Designing a minibinder against a Streptomyces anti-anti-sigma factor

A serine at the start of a helix, flanked by an aspartate and an arginine, marks the site studied here on a Streptomyces anti-anti-sigma factor. A script made replacements in a helical, 76-residue minibinder, and each trial was compared with the running best. All structures and binding effects below are model predictions, not experimental findings.

Target sequence: MPFRLTLILHDAPHCTRRCLLLAMPGEIDLANYEELYAEMRAAVDALHARIDSLVLDFTGTAFMDSRGARLVSATREYAVRSGVAVRLAAGGTPETGGVALRVITLTGIRRDVPVYGTVLEAVEGVDELGLELGDAGGW

Starting binder: SPTELELDIAITRLNAVEAEGPGASLDALLNSEERRRNDPAVKRLFKEHPELEDPEKRRRAAERAKEIFYEYLRRQ

A model of the two together, with the target as the first chain:
Amino acid sequence: MPFRLTLILHDAPHCTRRCLLLAMPGEIDLANYEELYAEMRAAVDALHARIDSLVLDFTGTAFMDSRGARLVSATREYAVRSGVAVRLAAGGTPETGGVALRVITLTGIRRDVPVYGTVLEAVEGVDELGLELGDAGGW
Amino acid sequence: SPTELELDIAITRLNAVEAEGPGASLDALLNSEERRRNDPAVKRLFKEHPELEDPEKRRRAAERAKEIFYEYLRRQ
Repeated sequence: MPFRLTLILHDAPHCTRRCLLLAMPGEIDLANYEELYAEMRAAVDALHARIDSLVLDFTGTAFMDSRGARLVSATREYAVRSGVAVRLAAGGTPETGGVALRVITLTGIRRDVPVYGTVLEAVEGVDELGLELGDAGGW
Repeated sequence: SPTELELDIAITRLNAVEAEGPGASLDALLNSEERRRNDPAVKRLFKEHPELEDPEKRRRAAERAKEIFYEYLRRQ
């Protein structure tokens, strides 16, 4: 597997979100694009009936070129056919420096796919209302 | 709409600006023999896009990539 898969069945009183989290590799370019895309299609084919969304986690990606943007677009197109939405986690760390977010922004993908700073935000699909609900009471 | 060549040139510049500061120019990145030999990002760019060996194609692609890069900066 060119990436790690985590099935998240998040069942909370305010959010019933089922997602597949894909931890993307450290580098994405032409050398691994076809394998990544084939495995993403296979994951959607196997799990689409059990999930509402696919979360692509780029927070560990230290290099990405236009093939990474193509991968997001192609995977979204494929996943939408099975009723699966795509969301991205692309915040940087000191180690990665926000490379994926810069590429996602520069290529224009951000206009079409929701992008979050952290995996937790992407998994929950957090908006202003979700954050307010998540802050209720002393955590 | 931008080609992958143009996007990859703009991405390469953006990454160089982040690593080296705002003085990193496309001319320095694409026309330096030292960088083409020794900079992994530049070597990768030329490997993926061998048309960049042609100076006129390189110049045209760099001009288009500038617009992509400045559009990105404008949105920051």

That serine, the target's Ser66, lay opposite the binder's first helix, as did a second target helix carrying Arg102, Val103 and Leu106. Every replacement was made in the binder.

Trial 1. L14A shortened a first-helix leucine that rested against target Arg102. Computed binding went up, and this became the running best. Alanine still touched Arg102, while binder Ile11 gained contact with target Leu106. The smaller side chain may have let the helix settle closer.

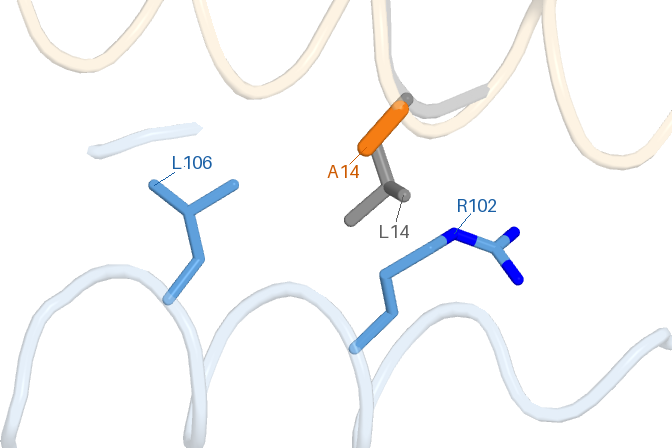
L14A beside target Arg102 and Leu106, with the old side chain in gray, the new one in orange and target residues in blue. Dashes in these pictures mark polar contacts in a single prediction; the description keeps to bonds found in a majority of the models.

Trial 2. L7G removed a first-helix side chain that lay against target Ser66 and Thr107. The variant scored far below the running best and was dropped. No reliable binding arrangement emerged. Glycine probably both emptied a packing site and loosened the helix.

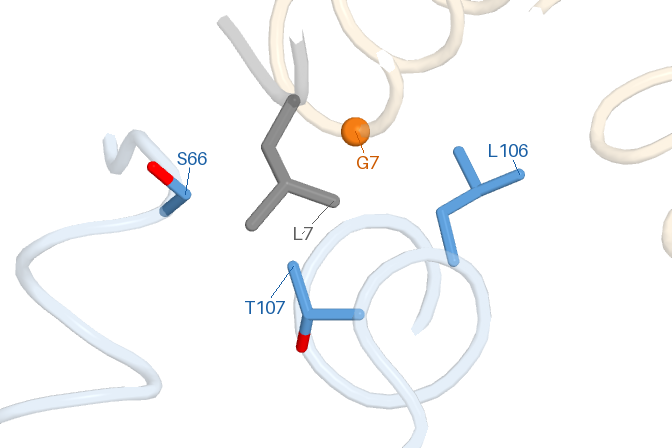
L7G with target Ser66, Leu106 and Thr107.

Trial 3. L7I, A14L, A24V and S32D came together. Leu7 had touched target Ser66 and Thr107, and Ala14 target Arg102; the two loop residues had no lasting target contact. The combination was computed to be unfavorable and was discarded. Ile7 kept only Ser66, Leu14 touched Arg102 and Leu106, and binder Asp8 lost a salt bridge to target Arg67. Undoing the first trial may explain part of the loss.

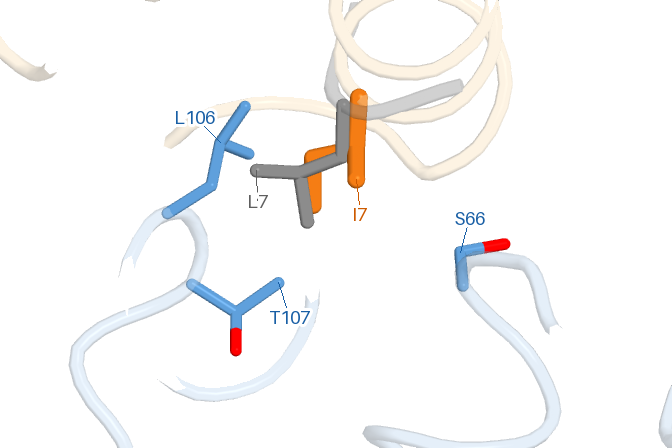
L7I with target Ser66, Leu106 and Thr107.

Trial 4. E4P replaced a first-helix glutamate that touched target Ser66 and formed salt bridges with Arg67 and Arg70. The result was a predicted loss, so Glu4 stayed. Proline only grazed Ser66, and the bridge from binder Asp8 to Arg67 also vanished. Its compact ring was probably too short to engage the arginines.

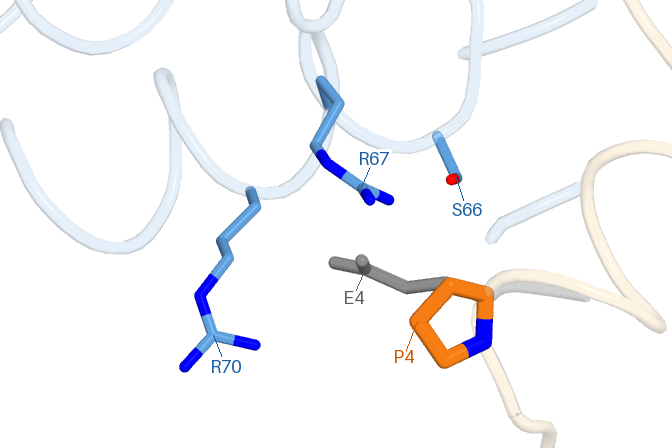
E4P with target Ser66, Arg67 and Arg70.

Trial 5. E48Y changed a fourth-helix glutamate that only brushed target Leu30 and Arg67. This variant was expected to be a stronger binder and became the running best. Tyrosine hydrogen-bonded to target Asp29 and lay against both it and Leu30, while binder Glu18 gained a salt bridge to target Arg102. A neutral ring with a hydroxyl plausibly suited this acidic, partly hydrophobic loop better than another negative charge.

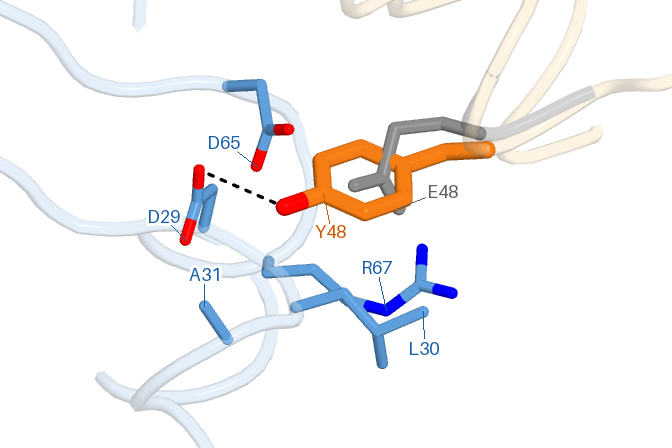
E48Y with target Asp29, Leu30 and their neighbors.

Trial 6. I11V trimmed a first-helix isoleucine nestled against target Asp65, Val103 and Leu106. Computed binding went down, and isoleucine was retained. Valine kept the two hydrophobic partners but no longer reached Asp65, suggesting that the extra carbon helped fill this space.

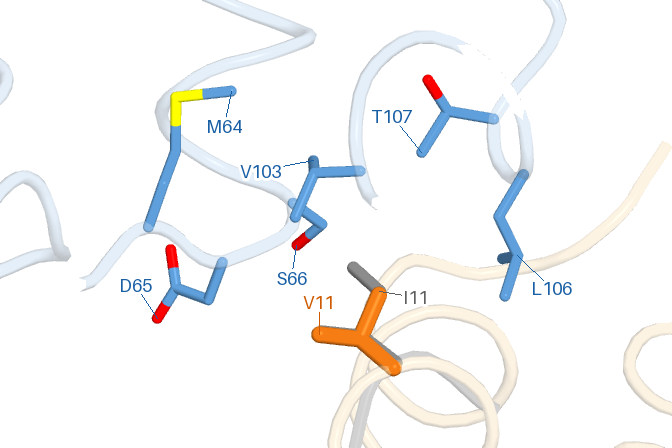
I11V with target Asp65, Val103, Leu106 and nearby residues.

Trial 7. E4Q, L7H, N15Y and Y48I altered four contact positions. On the target, Glu4 had paired with Arg67 and Arg70, Leu7 had touched Ser66 and Thr107, and Asn15 and Tyr48 had hydrogen-bonded to Arg102 and Asp29, respectively. The set brought a large predicted loss and was rejected. The model could not place the binder with confidence, and no single replacement could be blamed.

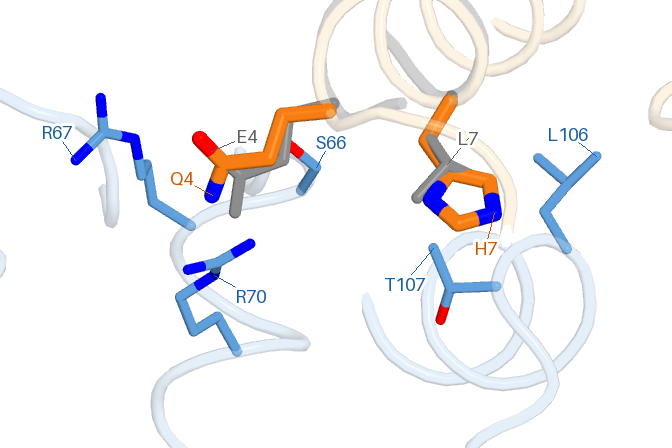
E4Q and L7H with target Ser66, Arg67, Arg70, Leu106 and Thr107.

Trial 8. E4M, E18L, R44Q and Q76N were combined. Glu4 had formed salt bridges with target Arg67 and Arg70, Glu18 with Arg102, and Arg44 with Glu27 and Asp29; the terminal Gln76 skimmed Thr105. The variant was expected to be a much weaker binder and was set aside. Its placement was uncertain. Removing so many charge pairs at once may have been too costly.

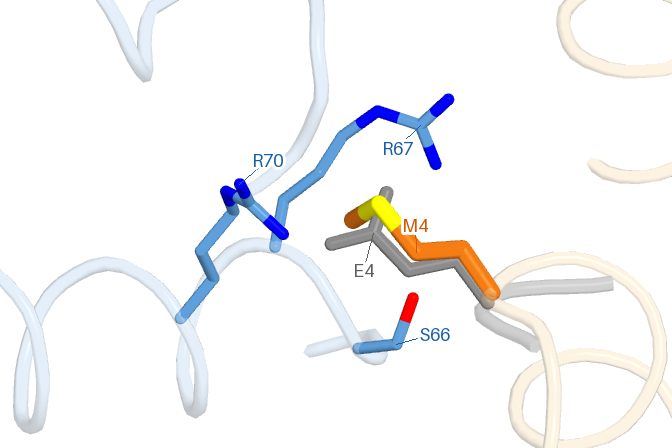
E4M with target Ser66, Arg67 and Arg70.

Trial 9. E4F and L7Y came with V17Y and L29I. Glu4 had engaged target Ser66, Arg67 and Arg70, and Leu7 Ser66 and Thr107, whereas binder Val17 and Leu29 had no steady partners on the target. The set scored above the running best, and all four were carried forward. Phe4 lay against the same three residues and hydrogen-bonded to Ser66 through its backbone. Tyr7 covered Leu106 and Thr107, while Tyr17 and Ile29 stayed clear of the target. Broader aromatic packing may have outweighed the lost salt bridges, including that of binder Glu18, though no replacement was isolated.

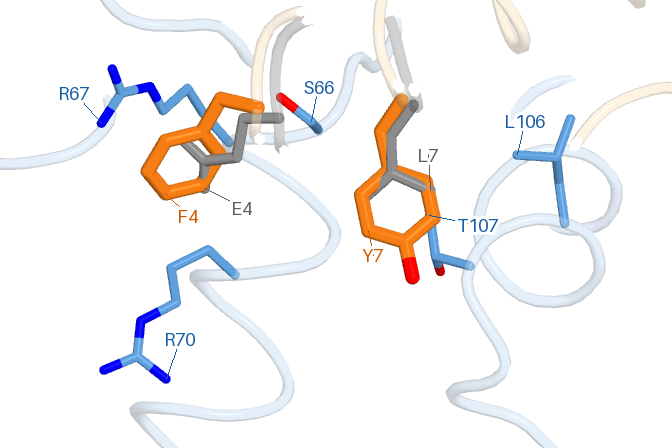
E4F and L7Y with target Ser66, Arg67, Arg70, Leu106 and Thr107.

Trial 10. N15V replaced a first-helix asparagine that hydrogen-bonded to target Arg102. It was computed to be unfavorable and was not kept. Valine made only glancing contact with target Val99 and Arg102, and binder Ala14 lost touch with the arginine. The likely cost was the hydrogen bond, which valine's side chain cannot make.

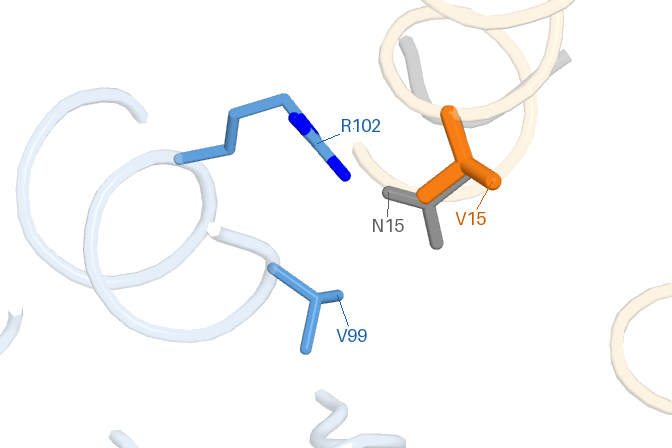
N15V with target Val99 and Arg102.

Trial 11. D8Y exchanged a first-helix aspartate that hydrogen-bonded to both the side chain and backbone of target Ser66, close to the like charge of Asp65. Computed binding went down sharply, so Asp8 remained. No dependable complex was predicted. A bulky ring probably could not reproduce the way a short carboxylate caps the start of the target's helix.

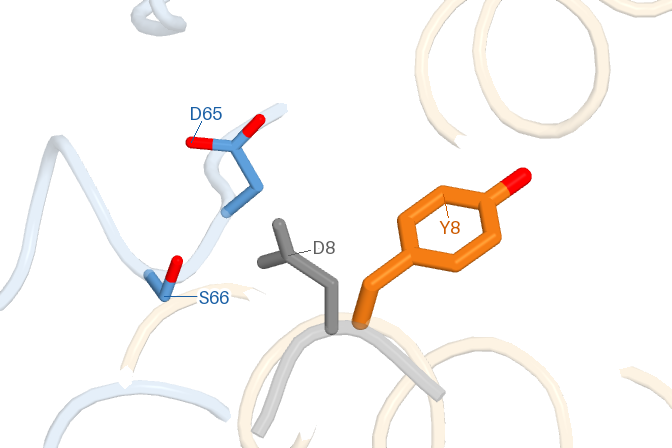
D8Y laid onto the earlier design's pose, with target Asp65 and Ser66.

Trial 12. Y7F, E18Y, R44H and I68L were made together. On the target, Tyr7 had touched Leu106 and Thr107, Glu18 Arg102, and Ile68 Leu106, while Arg44 bridged to Glu27 and Asp29 and rested on Phe63. The variant scored about level with the running best, which stayed. Phe7 kept the same partners, Tyr18 added Gly97, and His44 hydrogen-bonded to Asp29 and Asp65. However, Leu68 hardly reached Leu106 and binder Tyr48 lost Asp29, so gains and losses may have canceled.

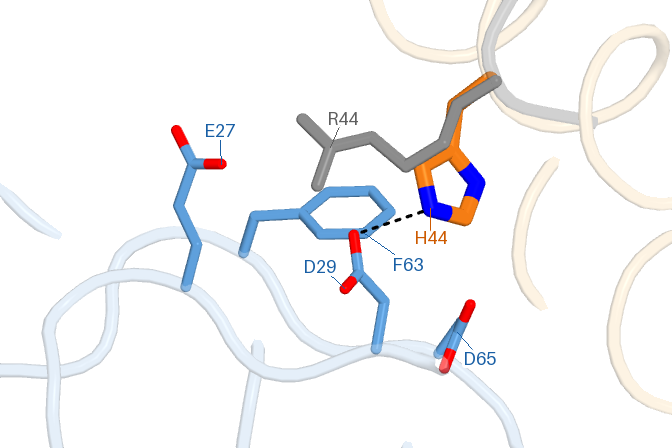
R44H with target Glu27, Asp29, Phe63 and Asp65.

Trial 13. D8E, A14E, I68L and Y72F spanned the first and fifth helices. Asp8 had hydrogen-bonded to target Ser66, Ala14 had touched Arg102, Ile68 Leu106, and Tyr72 Arg102, Thr105 and Leu106. A large predicted loss ruled out the set. No convincing arrangement was found. Lengthening Asp8 may have disturbed its hydrogen bonds, but the other replacements could also have contributed.

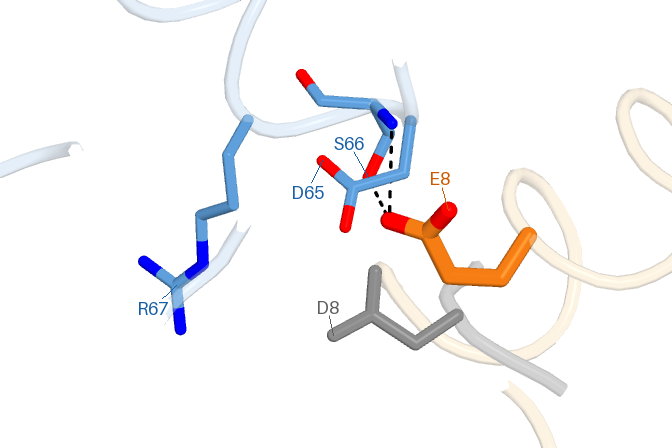
D8E with target Asp65, Ser66 and Arg67.

Trial 14. E18K reversed the charge of a first-helix residue resting on target Arg102. Computed binding was essentially unchanged, and Glu18 was kept. Lysine still lay against the arginine, suggesting that charge mattered little here.

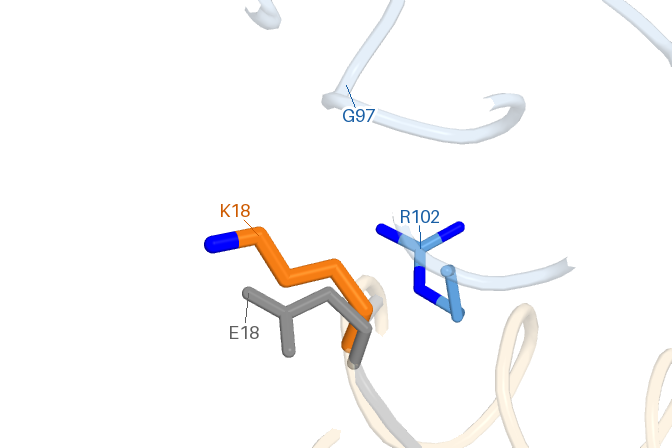
E18K with target Gly97 and Arg102.

Trial 15. S25D added a charge at a loop position with no persistent target contact. It was computed to be neutral and was not adopted. Aspartate also stayed clear of the target, which probably explains the indifference.

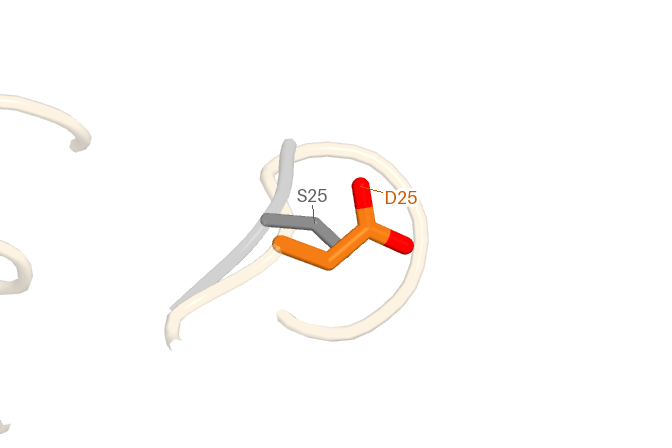
S25D, with no target residue near enough to be drawn.

Trial 16. Y72D replaced a fifth-helix tyrosine that lay across target Arg102, Thr105 and Leu106. The variant was expected to be a weaker binder, so tyrosine stayed. Aspartate scarcely reached Thr105 and Leu106 and lost Arg102. A short, charged group was probably a poor cover for this partly hydrophobic surface.

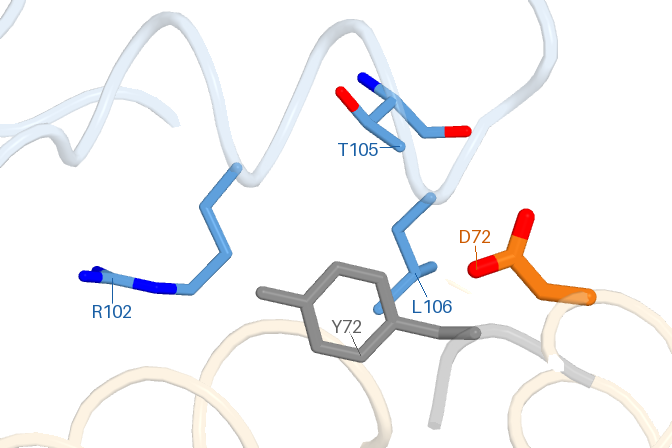
Y72D with target Arg102, Thr105 and Leu106.

The overall best came from trial 9 and carried E4F, L7Y, L14A, V17Y, L29I and E48Y. It scored far above the starting binder, with a confidently predicted interface.

Final binder: SPTFLEYDIAITRANAYEAEGPGASLDAILNSEERRRNDPAVKRLFKYHPELEDPEKRRRAAERAKEIFYEYLRRQ

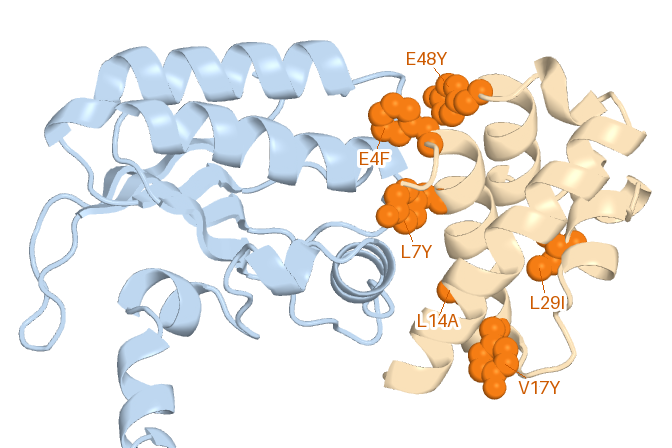
The final complex, with the target in pale blue, the binder in pale orange and side chains that differ from the start as orange spheres.

The predictions favored a first helix with Asp8 hydrogen-bonded to target Ser66, a full-sized isoleucine at 11 against Val103 and Leu106, a small residue at 14, and a hydrogen-bonding asparagine at 15 beside Arg102. Aromatic rings at binder positions 4 and 7 were favored as part of a group, facing target Arg67 and Arg70 on one side and Leu106 and Thr107 on the other.

Beyond that helix, the predictions favored tyrosine at binder position 48 against target Asp29 and Leu30, and at 72 over Thr105 and Leu106. Binder Arg44 paired with the acidic loop, though its contribution was never isolated, and positions 18 and 25 tolerated changes in charge. The replacements to avoid, by these predictions, were proline at 4, glycine at 7, a bulky ring at 8, valine at 11 or 15, and aspartate at 72.